Client: The target is rubrerythrin, with this sequence: MTHLSVSEERRNGVSQRGKYREELLRSQQGELDAVLMYQRLAKVVKTDKEREAFLQLAKEEGRHASVFHAYTQKALKPKKTMARIMPILYCLLGKKRLYKMIAKGEYDAAVGYEHLIADFPEVESVKNDEKRHGDIVSGLL

The starting binder is this nanobody: QVQLVESGGGLVQAEGSLRLSCLVSGDISGSNVLGWYRQAPGKQREFVARITSDGNTLYADSVRGRFTISKDNSKKTLYLQMGSLQPEDTAVYYCRLFFDDIYWGQGTQVTVSS

Consultant: All structures and binding outcomes here are computed predictions, not laboratory measurements.

Client: The binder's Asp101, in CDR3, only grazes target Gln16, Arg17 and Gly18. Asp101Tyr: keep or toss?

Consultant: Toss; predicted binding worsens sharply. The variant has no reliable pose, and such light original contacts don't explain why. The starting design remains the incumbent.

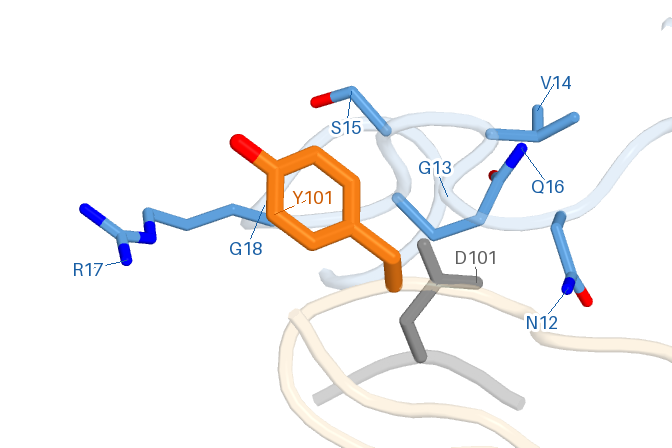
Asp101Tyr near target Gln16, Arg17 and Gly18, with the old side chain gray, the new one orange and target residues blue. Each close-up shows one of several predicted models, with close polar atoms joined by dashes; the text counts only contacts that most of the models share.

Client: In CDR1, Val33 rests against target Tyr71. Would Val33Phe make modelled binding worse or better?

Consultant: Far worse, the prediction says, with no convincing placement on the target. An aromatic ring may need more room than this spot offers.

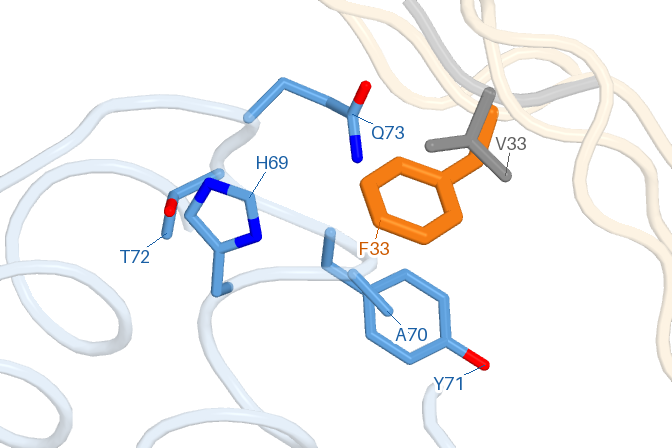
Val33Phe laid onto the incumbent's pose, near target Ala70, Tyr71 and Gln73.

Client: Arg96, in CDR3, forms a salt bridge with target Asp119 and hydrogen-bonds to its backbone. Does Arg96His improve computed affinity?

Consultant: No, predicted affinity drops steeply, and the pose becomes uncertain. Histidine is shorter and mostly neutral, so it probably cannot replace a long, positive side chain beside that acid.

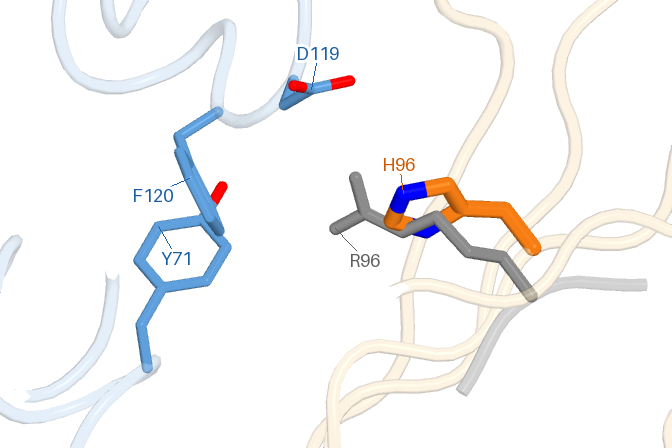
Arg96His with target Tyr71, Asp119 and Phe120.

Client: Arg50, in CDR2, pairs with target Glu122, while the binder's Arg96 holds target Asp119. Is Arg50Gln with Arg96Tyr expected to hurt binding?

Consultant: Yes, it badly hurts predicted binding, and no dependable complex emerges. Removing two positive charges opposite acidic residues is a plausible cause, though their shares can't be separated.

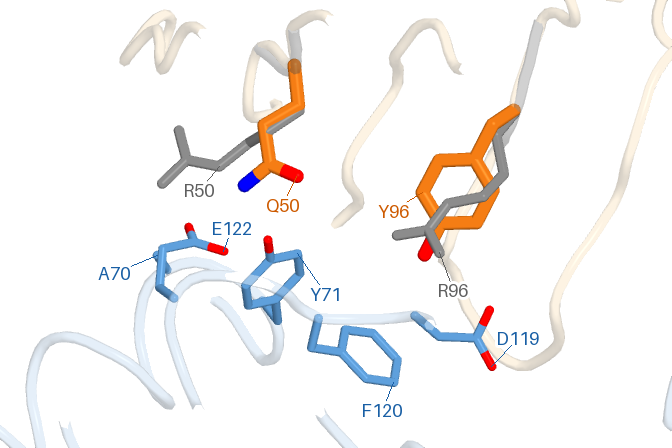
Arg50Gln and Arg96Tyr laid onto the incumbent's pose, near target Asp119 and Glu122.

Client: In CDR3, Phe99 brushes target Arg21, and the binder's Asp100 makes a backbone-to-backbone hydrogen bond with target Gly18. With Phe99Tyr plus Asp100Arg, is predicted binding weaker than the incumbent's, or stronger?

Consultant: Much weaker, by prediction, with no clear pose. The new arginine might be repelled by target Arg17 and Arg21, but either mutation could be responsible.

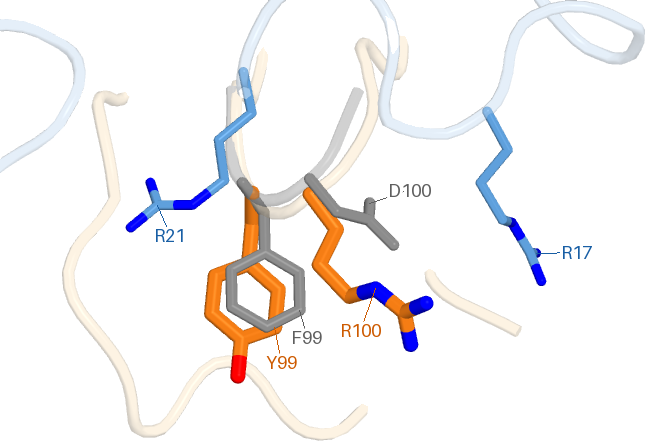
Phe99Tyr and Asp100Arg laid onto the incumbent's pose, near target Arg17 and Arg21.

Client: Ser31, in CDR1, lies against target Gln73, and the binder's Arg96 bridges to target Asp119. Ser31Asn with Arg96Glu: keep or toss?

Consultant: Toss; computed binding is far worse, and the placement is unreliable. Putting an acid opposite target Asp119 is the natural suspect, although Ser31Asn isn't cleared.

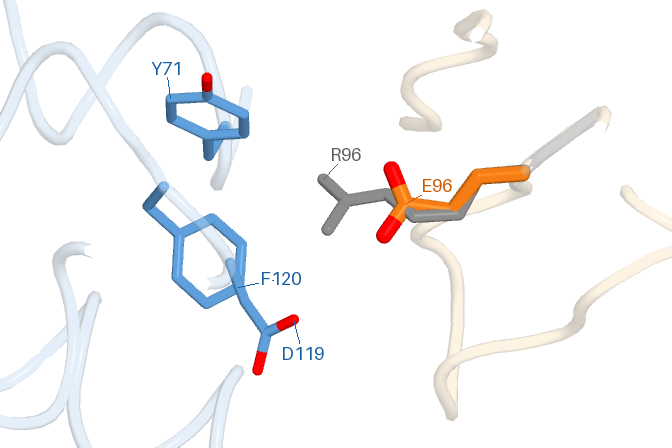
Arg96Glu laid onto the incumbent's pose, near target Tyr71, Asp119 and Phe120.

Client: Back to the binder's Val33, against target Tyr71. Would Val33Ile make modelled binding worse or better?

Consultant: Far worse in the prediction, with no trustworthy pose. Isoleucine keeps valine's branching and adds just one carbon, which suggests a very snug fit.

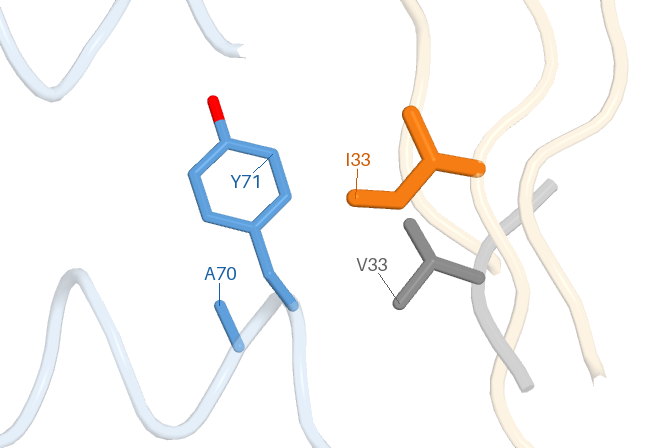
Val33Ile with target Ala70 and Tyr71.

Client: The binder's Ser31 contacts target Gln73, and its Asp101 skims the target's Gln16 to Gly18 loop. Is Ser31Ala with Asp101Tyr expected to improve affinity?

Consultant: No, predicted affinity drops. The complex is too uncertain for its contacts to supply a reason.

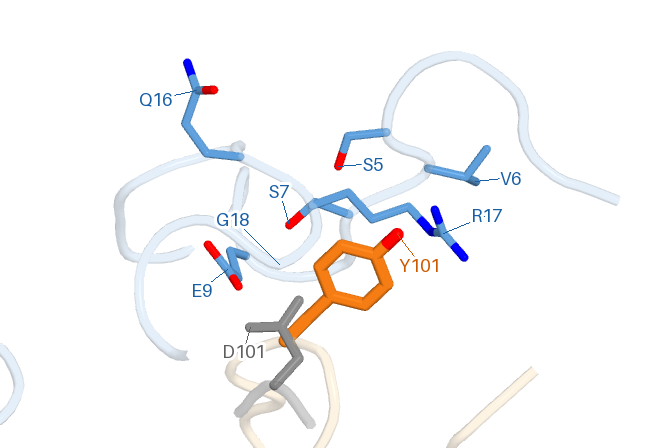
Asp101Tyr with target Glu9, Gln16, Arg17 and Gly18.

Client: Asp54, in CDR2, hardly reaches target Gln73. Does Asp54Glu hurt predicted binding?

Consultant: Yes, it hurts modelled binding and leaves the pose in doubt. The charge is unchanged and the original contact marginal, so the cause is unclear.

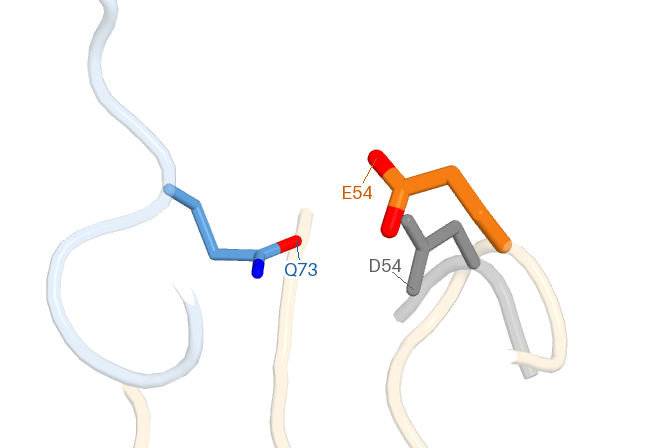
Asp54Glu with target Gln73.

Client: With Val33Leu, again at the binder's contact with target Tyr71, is expected binding weaker than the incumbent's, or stronger?

Consultant: Much weaker, as modelled, and without a settled pose. Phenylalanine, isoleucine and leucine are all hydrophobic and all larger than valine, so size looks like the problem.

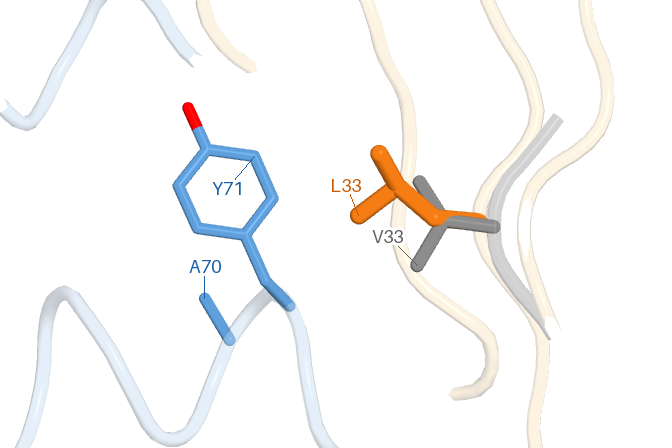
Val33Leu with target Ala70 and Tyr71.

Client: In CDR2, Thr52 sits against target Ala70, and neighboring Ser53 grazes target Gln73. Thr52Pro with Ser53Asp: keep or toss?

Consultant: Toss; predicted binding falls a long way, with no credible placement. Proline may distort the loop, or aspartate may bring a charge that has no partner.

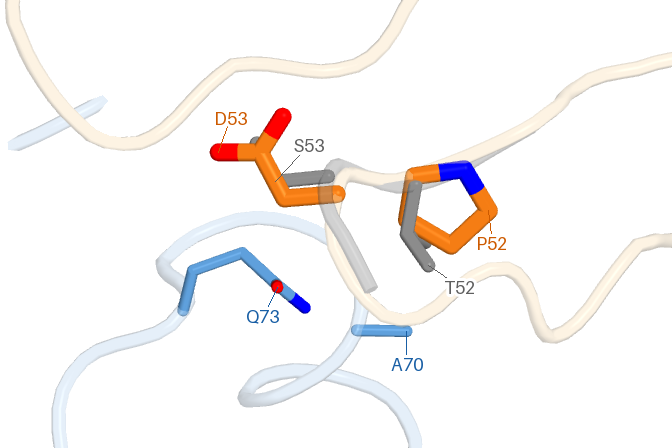
Thr52Pro and Ser53Asp laid onto the incumbent's pose, near target Ala70 and Gln73.

Client: Phe98, in CDR3, nestles among target Tyr20, Arg21, Leu24, Tyr71 and Phe120, while the binder's Arg50 pairs with target Glu122. Would Arg50Lys with Phe98Tyr make predicted binding worse or better?

Consultant: Far worse, as computed, and the pose is unresolved. Both mutations are chemically conservative, and this variant alone can't assign blame.

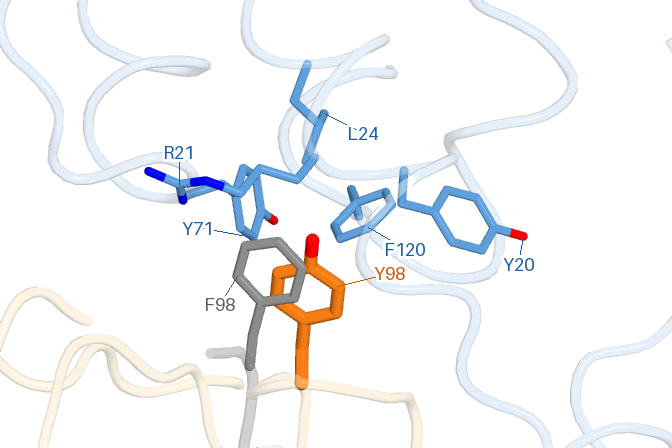
Phe98Tyr with target Tyr20, Arg21, Leu24, Tyr71 and Phe120.

Client: Does Phe98Tyr alone, in that same largely hydrophobic pocket, improve computed affinity?

Consultant: Yes, predicted affinity improves, making this the incumbent. The binder's Tyr98 lies against target Gly18, Tyr71 and Phe120 and hydrogen-bonds to the backbone of target Lys19. Tyrosine probably suits an aromatic pocket with a polar rim.

The pose shifts too. Framework Tyr37 trades its hydrogen bond to target Asp119 for one to Glu122, and settles against target Pro121 and Glu122. The binder's Ser31 loses its packing against target Gln73, and its Arg50 loses the salt bridge. The comparison implicates Arg50Lys in the previous variant, though the contacts don't explain why.

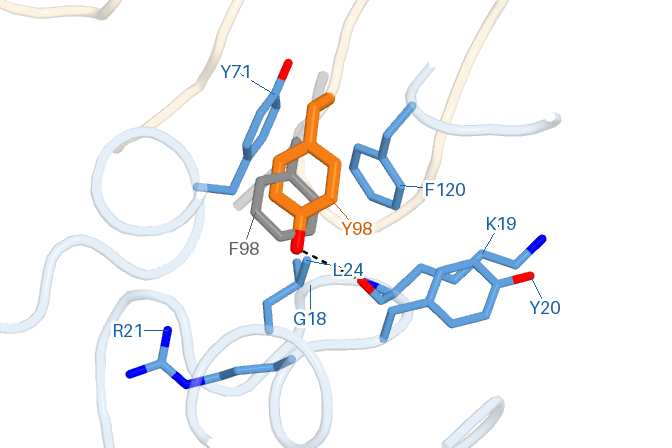
Phe98Tyr with target Gly18, Lys19, Tyr71 and Phe120.

Client: The binder's Asp100 now only skims target Arg17, Gly18 and Lys19, and its Asp101 brushes that lysine. Is Asp100Gly with Asp101Asn expected to hurt binding?

Consultant: Yes, predicted binding suffers greatly, and no firm pose remains. Losing two acids may reduce attraction to this basic stretch, or glycine may loosen CDR3.

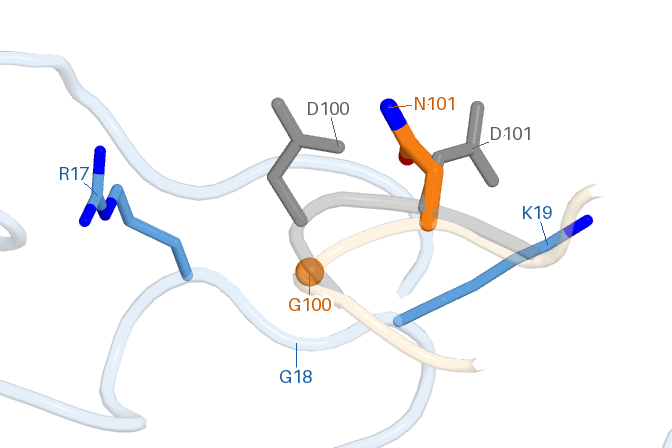
Asp100Gly and Asp101Asn laid onto the incumbent's pose, near target Arg17, Gly18 and Lys19.

Client: The binder's Arg96 now leans on target Tyr71, hydrogen-bonds to it and to the target's Asp119 backbone, and forms a salt bridge with target Glu122. With Arg96Lys, is predicted binding weaker than the incumbent's, or stronger?

Consultant: Stronger, as computed, so it is carried forward with Phe98Tyr. Lysine retains only the bond to the target's Asp119 backbone, so the contacts don't explain the gain. Still, unlike histidine, tyrosine and glutamate, it preserves a long, positive side chain, which this acidic patch seems to need.

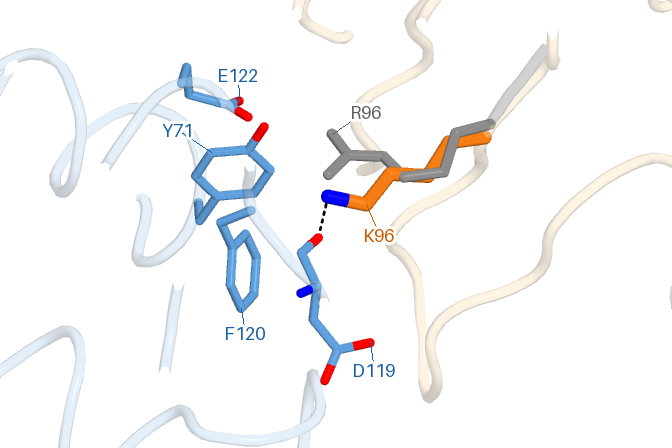
Arg96Lys with target Tyr71, Asp119, Phe120 and Glu122.

Client: The binder's Ser31 now scarcely meets target Gln73, while Ile102, in CDR3, contacts target Lys19, Tyr20, Asp119 and Phe120. Ser31Ala with Ile102Pro: keep or toss?

Consultant: Keep; predicted binding improves, and both join the incumbent. The alanine has no steady target contact, and the proline rests on target Tyr20 and Asp119. As the pose shifts, the binder's Asn32 meets target Tyr71 and Gln73, hydrogen-bonding to the former's backbone. Its Tyr98 loses the contact with target Gly18 and the bond to Lys19. Proline may stiffen CDR3 usefully, but neither mutation can be credited alone.

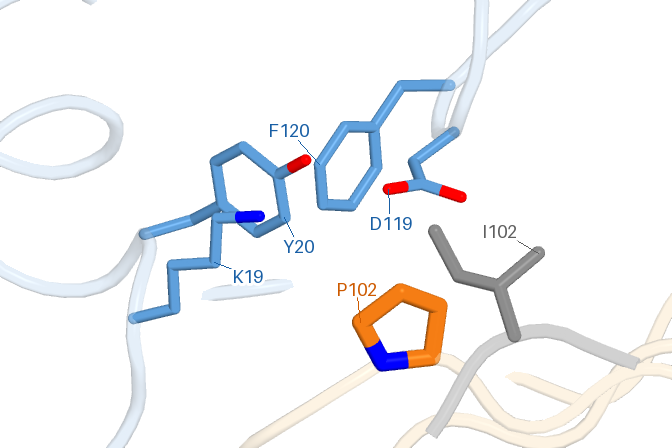
Ile102Pro with target Lys19, Tyr20, Asp119 and Phe120.

Client: The binder's Ser53 grazes target Gln73, and its Asp101 now hydrogen-bonds to the backbone of target Lys19. Would Ser53Val with Asp101Tyr make modelled binding worse or better?

Consultant: Better, by prediction, and this becomes the incumbent. The valine fits against target Gln73, and the tyrosine lies along target Gln16, Arg17 and Lys19. The binder's Arg50 gains contact with target Ala70, and its Asp100 regains the backbone bond with target Gly18, while its Asn32 stops packing against target Tyr71.

Both larger side chains plausibly add useful contact surface. Asp101Tyr fares poorly twice on the starting design, so its acceptance here may depend on the intervening mutations, the shifted pose or Ser53Val.

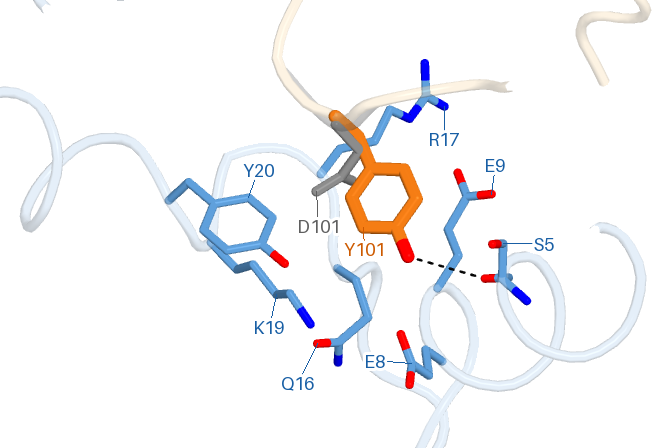
Asp101Tyr with the old binder laid onto the new pose, near target Gln16, Arg17 and Lys19.

Client: The binder's Val33 touches target Ala70 and Tyr71, and its Thr52 touches that same alanine. Does Val33Tyr with Thr52Tyr improve predicted affinity?

Consultant: No, expected affinity drops sharply, with no reliable pose, so the incumbent stays. Two large rings probably crowd the target helix, consistent with every other enlargement of the binder's Val33.

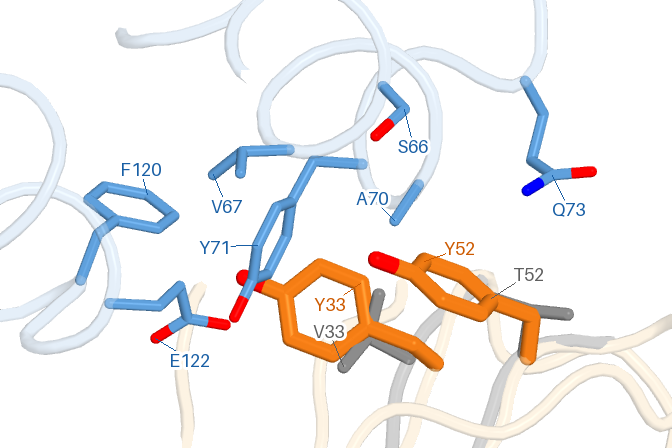
Val33Tyr and Thr52Tyr laid onto the incumbent's pose, near target Val67, Ala70 and Tyr71.

Client: Which design is best overall?

Consultant: The one carrying Ser31Ala, Ser53Val, Arg96Lys, Phe98Tyr, Asp101Tyr and Ile102Pro. It has a confidently modelled interface and is predicted to bind far better than the start. Its sequence is: QVQLVESGGGLVQAEGSLRLSCLVSGDISGANVLGWYRQAPGKQREFVARITVDGNTLYADSVRGRFTISKDNSKKTLYLQMGSLQPEDTAVYYCKLYFDYPYWGQGTQVTVSS

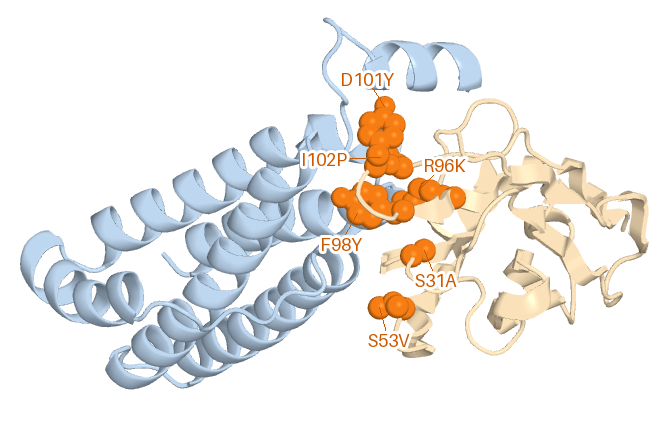
The final complex, with the target pale blue, the binder pale orange and side chains that differ from the start as orange spheres.

Client: What does this target want from a binder?

Consultant: The predictions favor a long, positive side chain at binder position 96, with lysine preferred. In the final complex it hydrogen-bonds to target Tyr71 and the Asp119 backbone and forms a salt bridge with target Glu122. They also favor tyrosine at binder position 98, against target Tyr71 and Phe120, and the binder's compact Val33 and Thr52 against the helix bearing target Ala70.

Around that center, the binder's Asp100 and Tyr101 follow the target from Gln16 to Lys19, its Pro102 meets target Tyr20 and Asp119, and its Asn32 and Val53 touch target Gln73. The support for binder Val53, Tyr101 and Pro102 comes only from paired mutations. Framework aromatics Tyr37, Phe47 and Trp104 together cover target Asp119, Pro121 and Glu122.

The predictions argue against enlarging binder Val33, removing the positive charge at 96, lengthening Asp54 or replacing Arg50. Variants that replace binder Asp100 or Thr52 also fare badly, though always alongside another mutation. Even a conservative mutation can be costly here, and one that fails in one design may be accepted in another.